Biochemist: This site on a MoaD family protein from the TACK group mixes exposed hydrophobic side chains with charges and bare backbone. A binder has to cover the greasy parts without stranding polar groups away from water. Here are the sequences.

Target: MRVNVKFHAFYKDVAGTDHVTFEMPEGSTVLDLLRAIEERFEGFRGKLIDRKVGSRSYILVRRGEWPGMEDALEDGDEFSLFPPLGGG

Starting minibinder: MISEEEALRRLEEIREEQLRRLREIREEVEERGEDIDEVDETFRAFNATFDSFYDYFAEDPDDFKNFNWPSFYNFLSEDLDEARDRFLQ

Modelled complex:
């Protein structure tokens, strides 16, 4: 299944692109997507995962809503990733 | 349903509130003689991120109707609290 990610603000510089498409196995979760981003983009390693449960230092939205880490991905999903305001 | 104009007004209100908080944090950092350059970098990142939100809602106006404004307020508040703690260490 195909999942799209858009990088906003200085995350475009961190990723080196403004968007990416992932081929994800059926049954993958939002957490699996975050892992895939960290593996593909060195600039994100250790920044998207290893936060406290229910706490994030970034904003991730799907169609305006804030998904949970265990939420299932759907084919054609588009996520937007925004950096924190505090510079983290 | 909120209009695009109302969503943009909400963003501007949030921006002004958080800028006020950030200015207060800057004064506290300065009073303690801590590194002000990191705070000034945060001002720049803040503005860039907010500009990106304006673009986000302009591209997908239906998304602001579903946007979780209470979670957004809470996230920003916590983010600035964490930044304050970092600046004052």
């Amino acid at each position: 299944m195909r999942v799209n990610v858009k990088f906003h603000a200085f995350y475009k510089d961190v990723a080196g692109t403004d968007h990416v498409t992932f081929e994800m196995p059926e049954g993958s979760t939002v957490l699996d997507l975050l892992r895939a981003i960290e593996e593909r983009f060195e600039g994100f390693r250790g920044k998207l995962i290893d936060r406290k449960v229910g706490s994030r230092s970034y904003i991730l939205v799907r169609r305006g809503e804030w998904p949970g880490m265990e939420d299932a991905l759907e084919d054609g999903d588009e996520f937007s990733l925004f950096p924190p305001l505090g510079g983290g | 349903m909120i209009s695009e104009e109302e969503a943009l007004r909400r963003l501007e209100e949030i921006r002004e509130e958080q800028l006020r908080r950030l200015r207060e944090i800057r004064e506290e950092v300065e009073e303690r003689g801590e590194d002000i350059d990191e705070v000034d970098e945060t001002f720049r990142a803040f503005n860039a991120t907010f500009d990106s939100f304006y673009d986000y809602f302009a591209e997908d106006p239906d998304d602001f109707k579903n946007f979780n404004w209470p979670s957004f307020y809470n996230f920003l508040s916590e983010d600035l609290d964490e930044a304050r703690d970092r600046f004052l260490q």

Structural biologist: Every structure and every effect on binding that we discuss is computed, not measured. The binder faces the site mainly with its second and fourth helices.

Biochemist: The first variant changes A to E at position 48 and T to I at position 49, both on helix 2. What do the old residues touch?

Structural biologist: Binder A48 grazes target A9, and T49 rests on target L85. The variant is a better predicted binder and becomes the best design so far. I49 reaches target P83 as well as L85, while E48 only brushes A9 and F10. Isoleucine plausibly suits that nonpolar loop better than threonine, though neither mutation is tested alone.

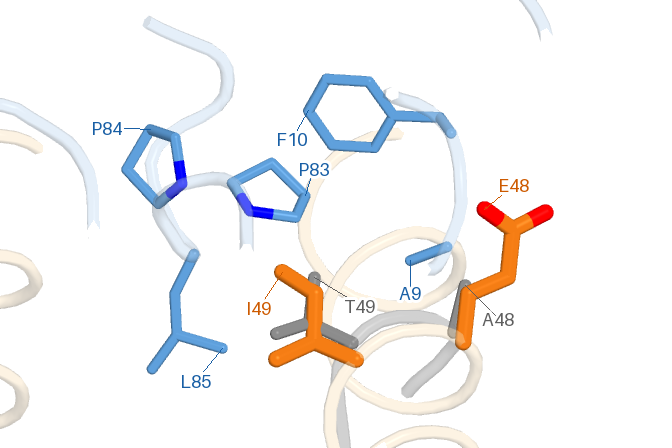
T to I at position 49 and A to E at position 48 near target A9, F10, P83 and L85, with old side chains gray, new ones orange and target residues blue. These views use one predicted model apiece and draw its polar contacts as dashes; only those that persist from model to model count as bonds in the text.

Biochemist: What about F to V at position 53 with F to Y at position 75?

Structural biologist: Binder F53 lies against target I59 and F82, and F75, on helix 4, covers target S57, Y58, I59, W66 and P84. The pair is expected to reduce affinity sharply and is dropped. No reliable pose emerges. Valine may leave a hollow, or tyrosine may bury an unpartnered hydroxyl.

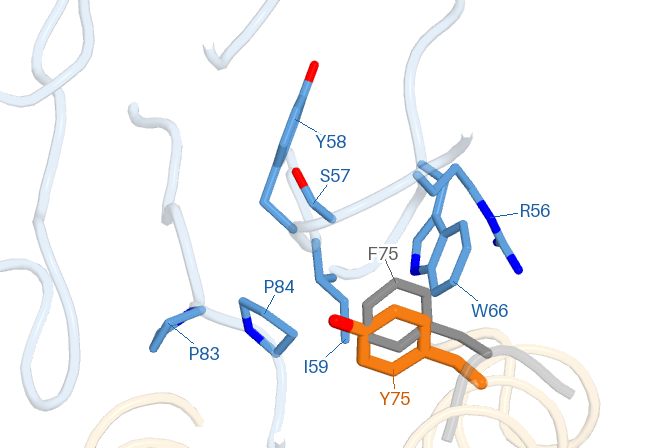
F to Y at position 75, with target Y58, I59, W66 and P84.

Biochemist: And N to T at position 66 with N to L at position 68?

Structural biologist: Binder N66 hydrogen-bonds to the backbone of target R63 and touches G64 and E65, while the loop residue N68 leans on target W66. This is a poorer predicted binder, so we set it aside. T66 only skims G64, and L68 finds no lasting partner. Asparagine's amide seems better matched to this loop's exposed backbone.

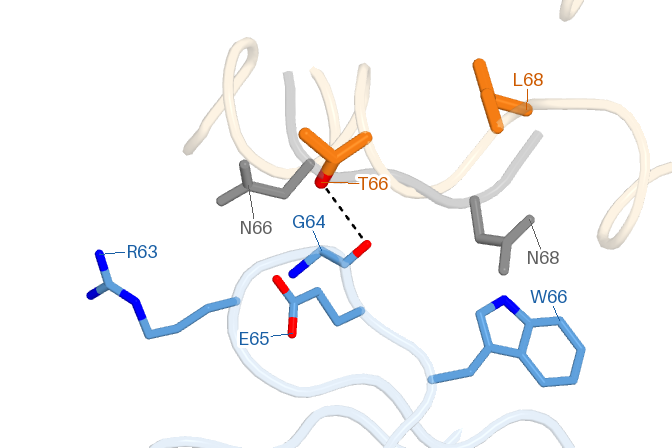
N to T at position 66 and N to L at position 68 beside target R63, G64, E65 and W66.

Biochemist: Suppose we change Y to M at position 56 and F to R at position 75.

Structural biologist: Binder Y56 contacts target H8, V61, S80 and F82 and hydrogen-bonds to the G64 backbone. F75 covers the patch around target I59. The variant is less likely to bind, by the model, and isn't kept. Its placement is uncertain, but losing both rings and putting a charge on a hydrophobic patch could explain the result.

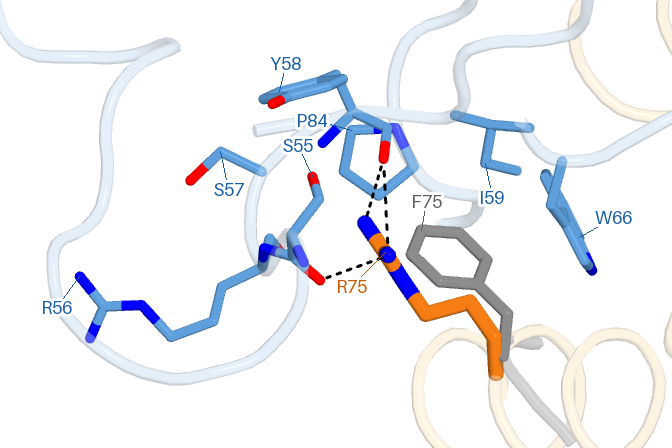
F to R at position 75 among target S57, Y58, I59, W66 and P84.

Biochemist: How about E to D at position 48 and S to R at position 71?

Structural biologist: Binder E48 brushes target A9 and F10, and S71 touches target W66. These mutations are expected to enhance affinity, and both carry forward. The shorter D48 settles against A9 and hydrogen-bonds to the F10 backbone. R71 stays on W66, where arginine could lie along the indole ring. Either might be responsible.

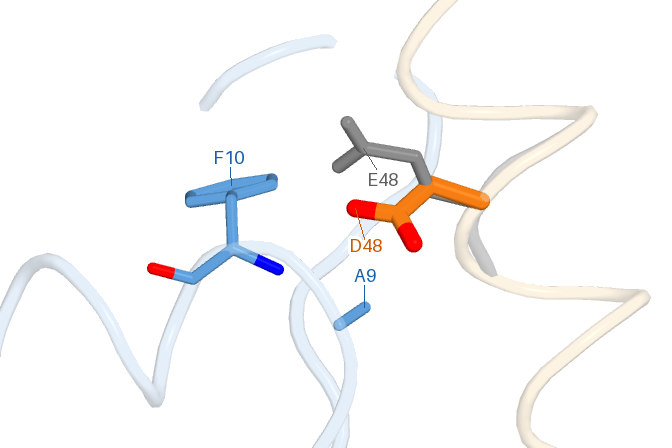
E to D at position 48 next to target A9 and F10.

Biochemist: Take Y to F at position 56 with L to V at position 76.

Structural biologist: The hydroxyl of binder Y56 reaches the backbone of target G64, and L76 sits against target L85. Predicted binding is about the same, so the best design so far stands. F56 loses the hydrogen bond but keeps target H8, V61, S80 and F82, and V76 still meets L85. The ring at 56 appears to matter more than its hydroxyl.

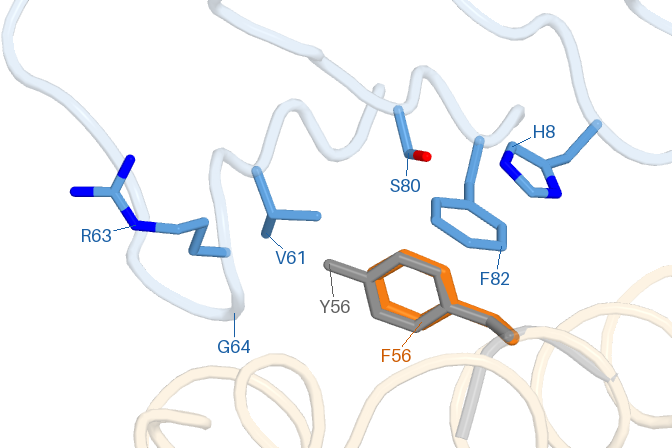
Y to F at position 56, with target H8, V61, G64, S80 and F82.

Biochemist: What happens with F to K at position 67 and A to E at position 83?

Structural biologist: Binder F67, in the loop, covers target G64 and W66, while A83 hardly reaches target G86. This is a much poorer predicted binder and is discarded. K67 shifts to target E65, and binder N66 loses its hold on the target loop. E83 gains a salt bridge with target R56, which apparently cannot offset those losses.

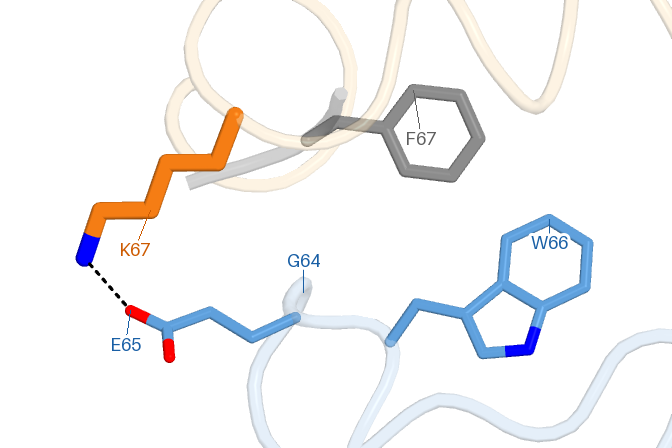
F to K at position 67 beside target G64, E65 and W66.

Biochemist: Consider S to V at position 52 with D to M at position 79.

Structural biologist: Binder S52 hydrogen-bonds to target H8 and touches F82. D79 lies on target P84 and L85 and hydrogen-bonds to the L85 backbone. The pair is expected to hurt badly, and we leave it behind. The complex has no dependable pose. Neither replacement can make the original hydrogen bond, which may be why.

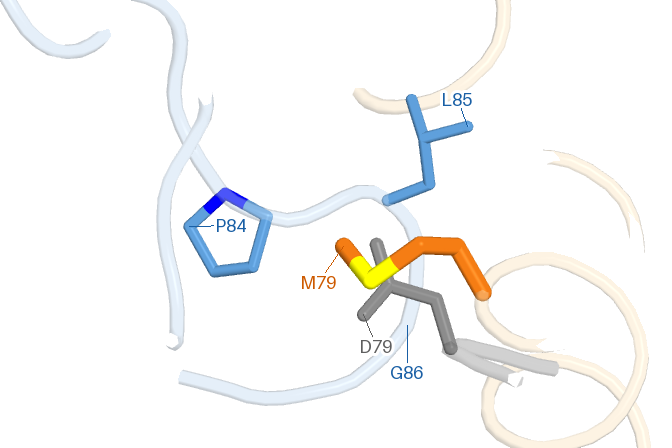
D to M at position 79 near target P84, L85 and G86.

Biochemist: And E to Q at position 16 with D to N at position 63?

Structural biologist: Binder E16, on helix 1, has no persistent target contact, and D63, on helix 3, just grazes target R63 and G64. The variant is far more likely to bind, by the model, and becomes the best design so far. Both amides remain as peripheral as the acids were. Elsewhere, binder Y56 gains packing with target G64, D48 loses its hydrogen bond, and E59 comes near the like-charged target E78. The contacts don't explain the gain, though reducing the binder's negative charge might contribute.

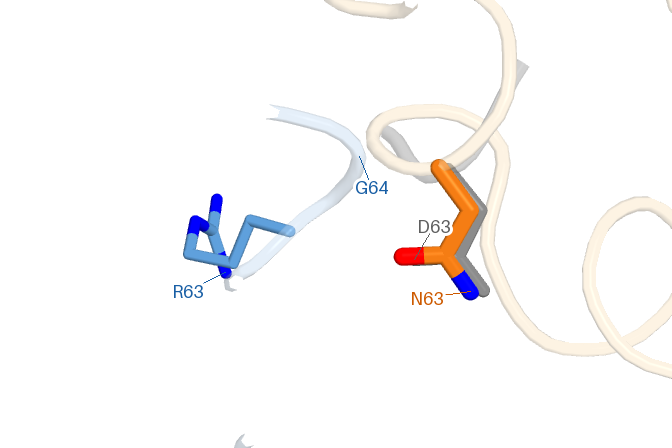
D to N at position 63 near target R63 and G64.

Biochemist: What of N to S at position 68 and L to N at position 76?

Structural biologist: Binder N68 rests on target W66, and L76 now only skims target L85. These are expected to reduce affinity greatly, so neither stays. The replacements keep similar contacts, although binder I49 loses target L85. The cause is unclear, but a polar residue at 76 might unsettle the binder's own packing.

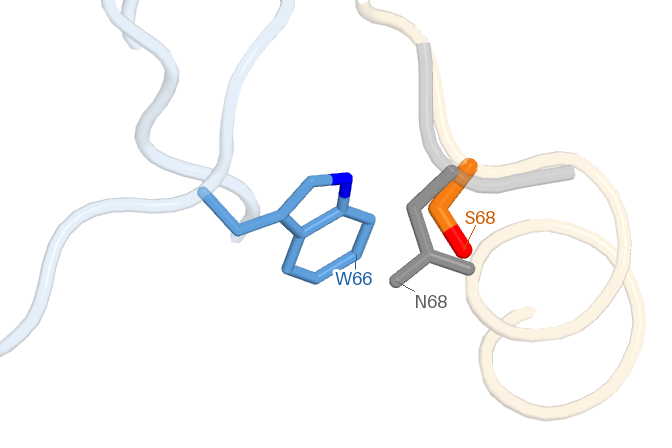
N to S at position 68 against target W66.

Biochemist: Try D to E at position 48 with S to D at position 52.

Structural biologist: Binder D48 touches target A9, and S52 touches target H8 and F82. Predicted affinity is essentially unchanged, and we keep the best design so far. E48 stays on A9. D52 keeps H8 and gives up F82, gaining a hydrogen bond to the A9 backbone and a salt bridge with target K12. Those gains may only repay the cost of stripping water from a carboxylate.

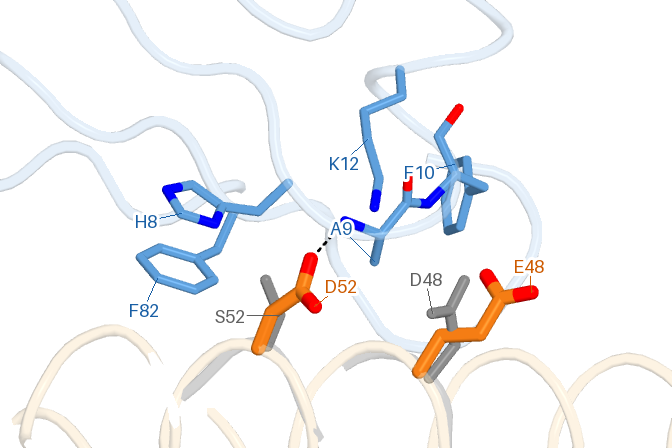
S to D at position 52 and D to E at position 48, with target H8, A9, K12 and F82.

Biochemist: What if L to N at position 76 comes with A to F at position 83?

Structural biologist: Binder L76 is at the edge of target L85, and A83 now has no regular partner. The variant is a poorer predicted binder and isn't adopted. Yet N76 packs against L85, F83 meets target G86, and binder D79 gains a hydrogen bond to the G86 backbone. Added contacts don't account for the decline. Both variants containing N76 lose ground, whereas the one with valine holds level, suggesting that this position prefers a hydrophobic residue.

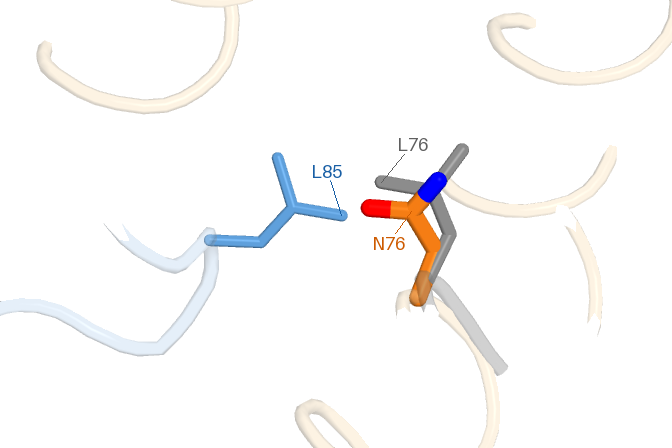
L to N at position 76 beside target L85.

Biochemist: And S to D at position 52 with D to A at position 79?

Structural biologist: Binder S52 lies against target H8 and F82, and D79 holds the backbone of target L85. This combination is expected to hurt and is rejected. D52 makes the same polar contacts as before, while A79 touches L85 without the hydrogen bond or the P84 contact. Since D52 is tolerated alongside E48, losing D79 is the likelier cause.

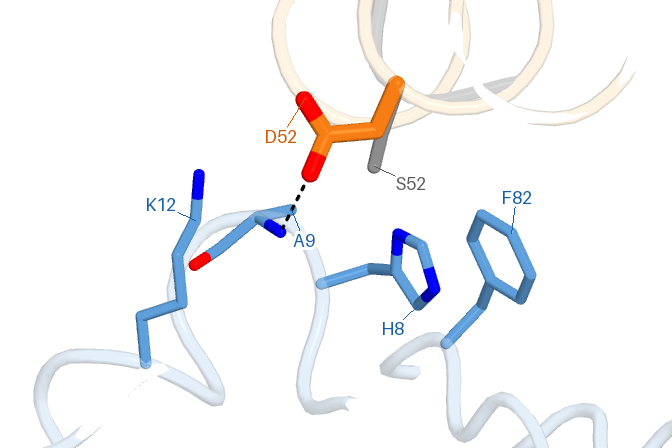
S to D at position 52 among target H8, A9, K12 and F82.

Biochemist: How do F to M at position 46 and Y to H at position 56 fare?

Structural biologist: Binder F46 rests on target L85, and Y56 spans target V61, G64, S80 and F82. The variant is less likely to bind, by the model, so it goes no further. M46 keeps L85, but H56 touches only target H8 and F82. A smaller, more polar ring probably fills this spot less well than tyrosine or phenylalanine.

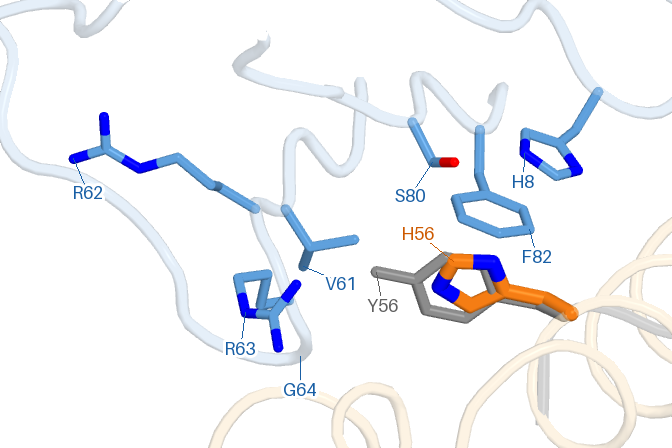
Y to H at position 56, with target H8, V61, G64, S80 and F82.

Biochemist: Now take T to V at position 42 and S to W at position 52.

Structural biologist: Binder T42 lightly touches target L85 and G86, and S52 sits by target H8 and F82. The result is a far poorer predicted binder, which we drop. No trustworthy pose is found. Tryptophan may simply be too large for a space that accepts serine or aspartate.

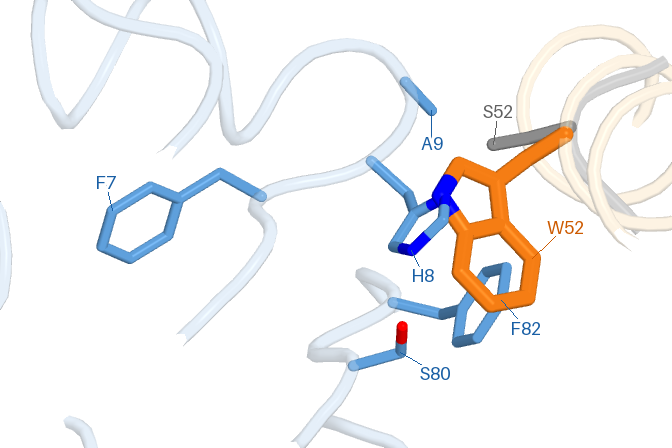
S to W at position 52, laid onto the earlier design's pose, near target H8, A9 and F82.

Biochemist: What about F to K at position 53 with F to I at position 67?

Structural biologist: Binder F53 covers target I59 and F82, and F67 covers target G64 and W66. The pair is expected to reduce affinity severely and isn't retained. The model cannot place the binder with confidence. Lysine would bring charge onto a greasy surface, and isoleucine lacks a flat face for the loop, so both are suspects.

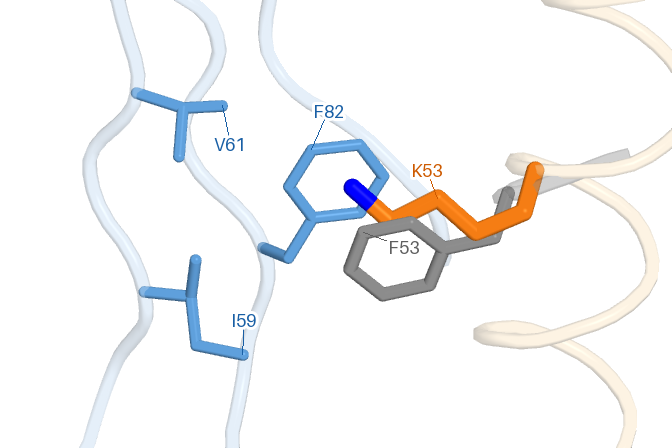
F to K at position 53, overlaid on the earlier design's pose, with target I59, V61 and F82.

Biochemist: And A to E at position 45 with F to N at position 72?

Structural biologist: Binder A45 just reaches target L85, and F72 presses on target I59. This variant is much less likely to bind, by the model, and is set aside. E45 picks up target F10, but N72 leaves I59 and merely grazes W66. Binder D62 and N68 also lose packing against target R63 and W66, respectively. Uncovering I59 is a plausible cause.

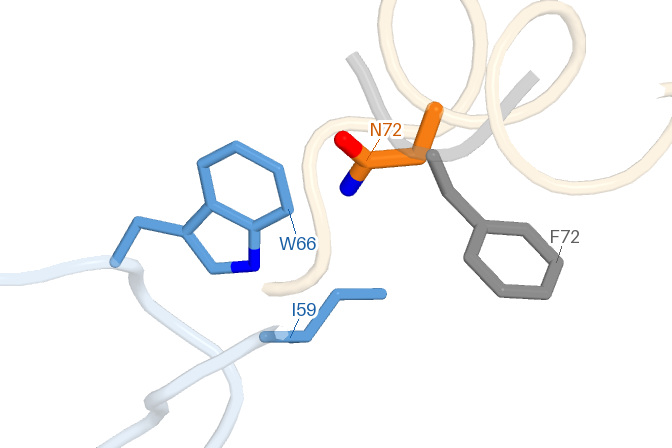
F to N at position 72 near target I59 and W66.

Biochemist: What comes of F to A at position 46 and R to Q at position 71?

Structural biologist: Binder F46 lies on target L85, and R71 on target W66. Together the mutations are expected neither to help nor to hurt appreciably, so the best design so far stands. A46 scarcely reaches L85, while Q71 still contacts W66. Neither the ring at 46 nor the charge at 71 seems essential.

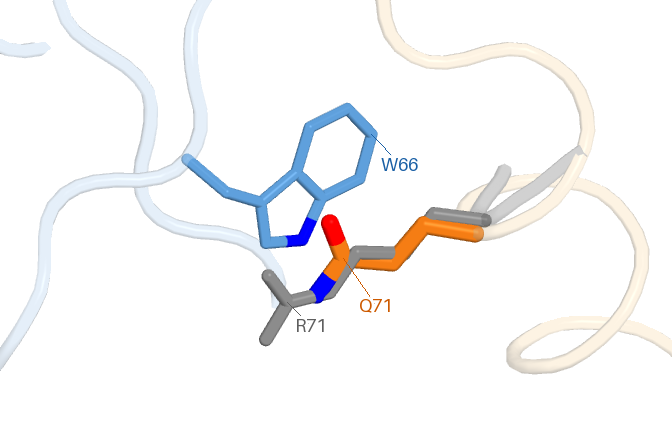
R to Q at position 71 against target W66.

Biochemist: Which design comes out best overall?

Structural biologist: The one carrying Q16, D48, I49, N63 and R71. It is a far better predicted binder than the start, with a confidently modelled interface.

Final design: MISEEEALRRLEEIRQEQLRRLREIREEVEERGEDIDEVDETFRAFNDIFDSFYDYFAEDPDNFKNFNWPRFYNFLSEDLDEARDRFLQ

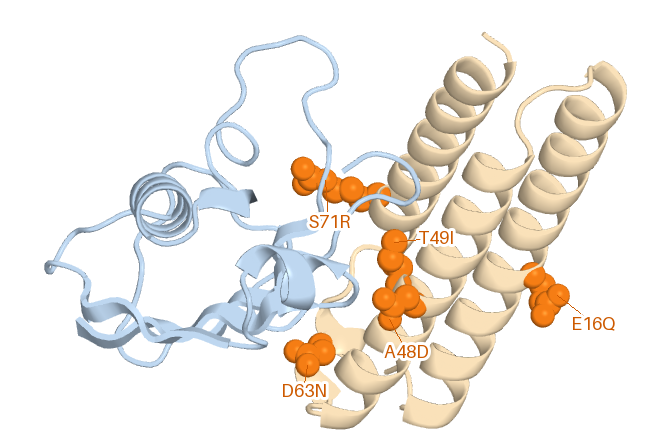
The whole final complex, with the target pale blue, the binder pale orange and side chains that differ from the start as orange spheres.

Biochemist: So what does this target want from a binder?

Structural biologist: The predictions favor aromatic cover for its hydrophobic surface: binder F53, F72 and F75 around target I59, tyrosine or phenylalanine at 56 over target V61 and F82, and F67 against target G64 and W66. Near target L85, they favor isoleucine at 49 and a hydrophobic residue at 76. Exposed target backbone appears to want polar partners, binder N66 for R63 and D79 for L85, while position 52 suits a small polar side chain. Binder positions 46, 48 and 71 look more forgiving, and amides at 16 and 63 are favored together for uncertain reasons.

The predictions argue against shrinking the central rings or replacing them with charges, putting bulk at 52, and giving up backbone hydrogen bonds at 66 and 79. Because the mutations come in pairs, each single-position preference remains an inference.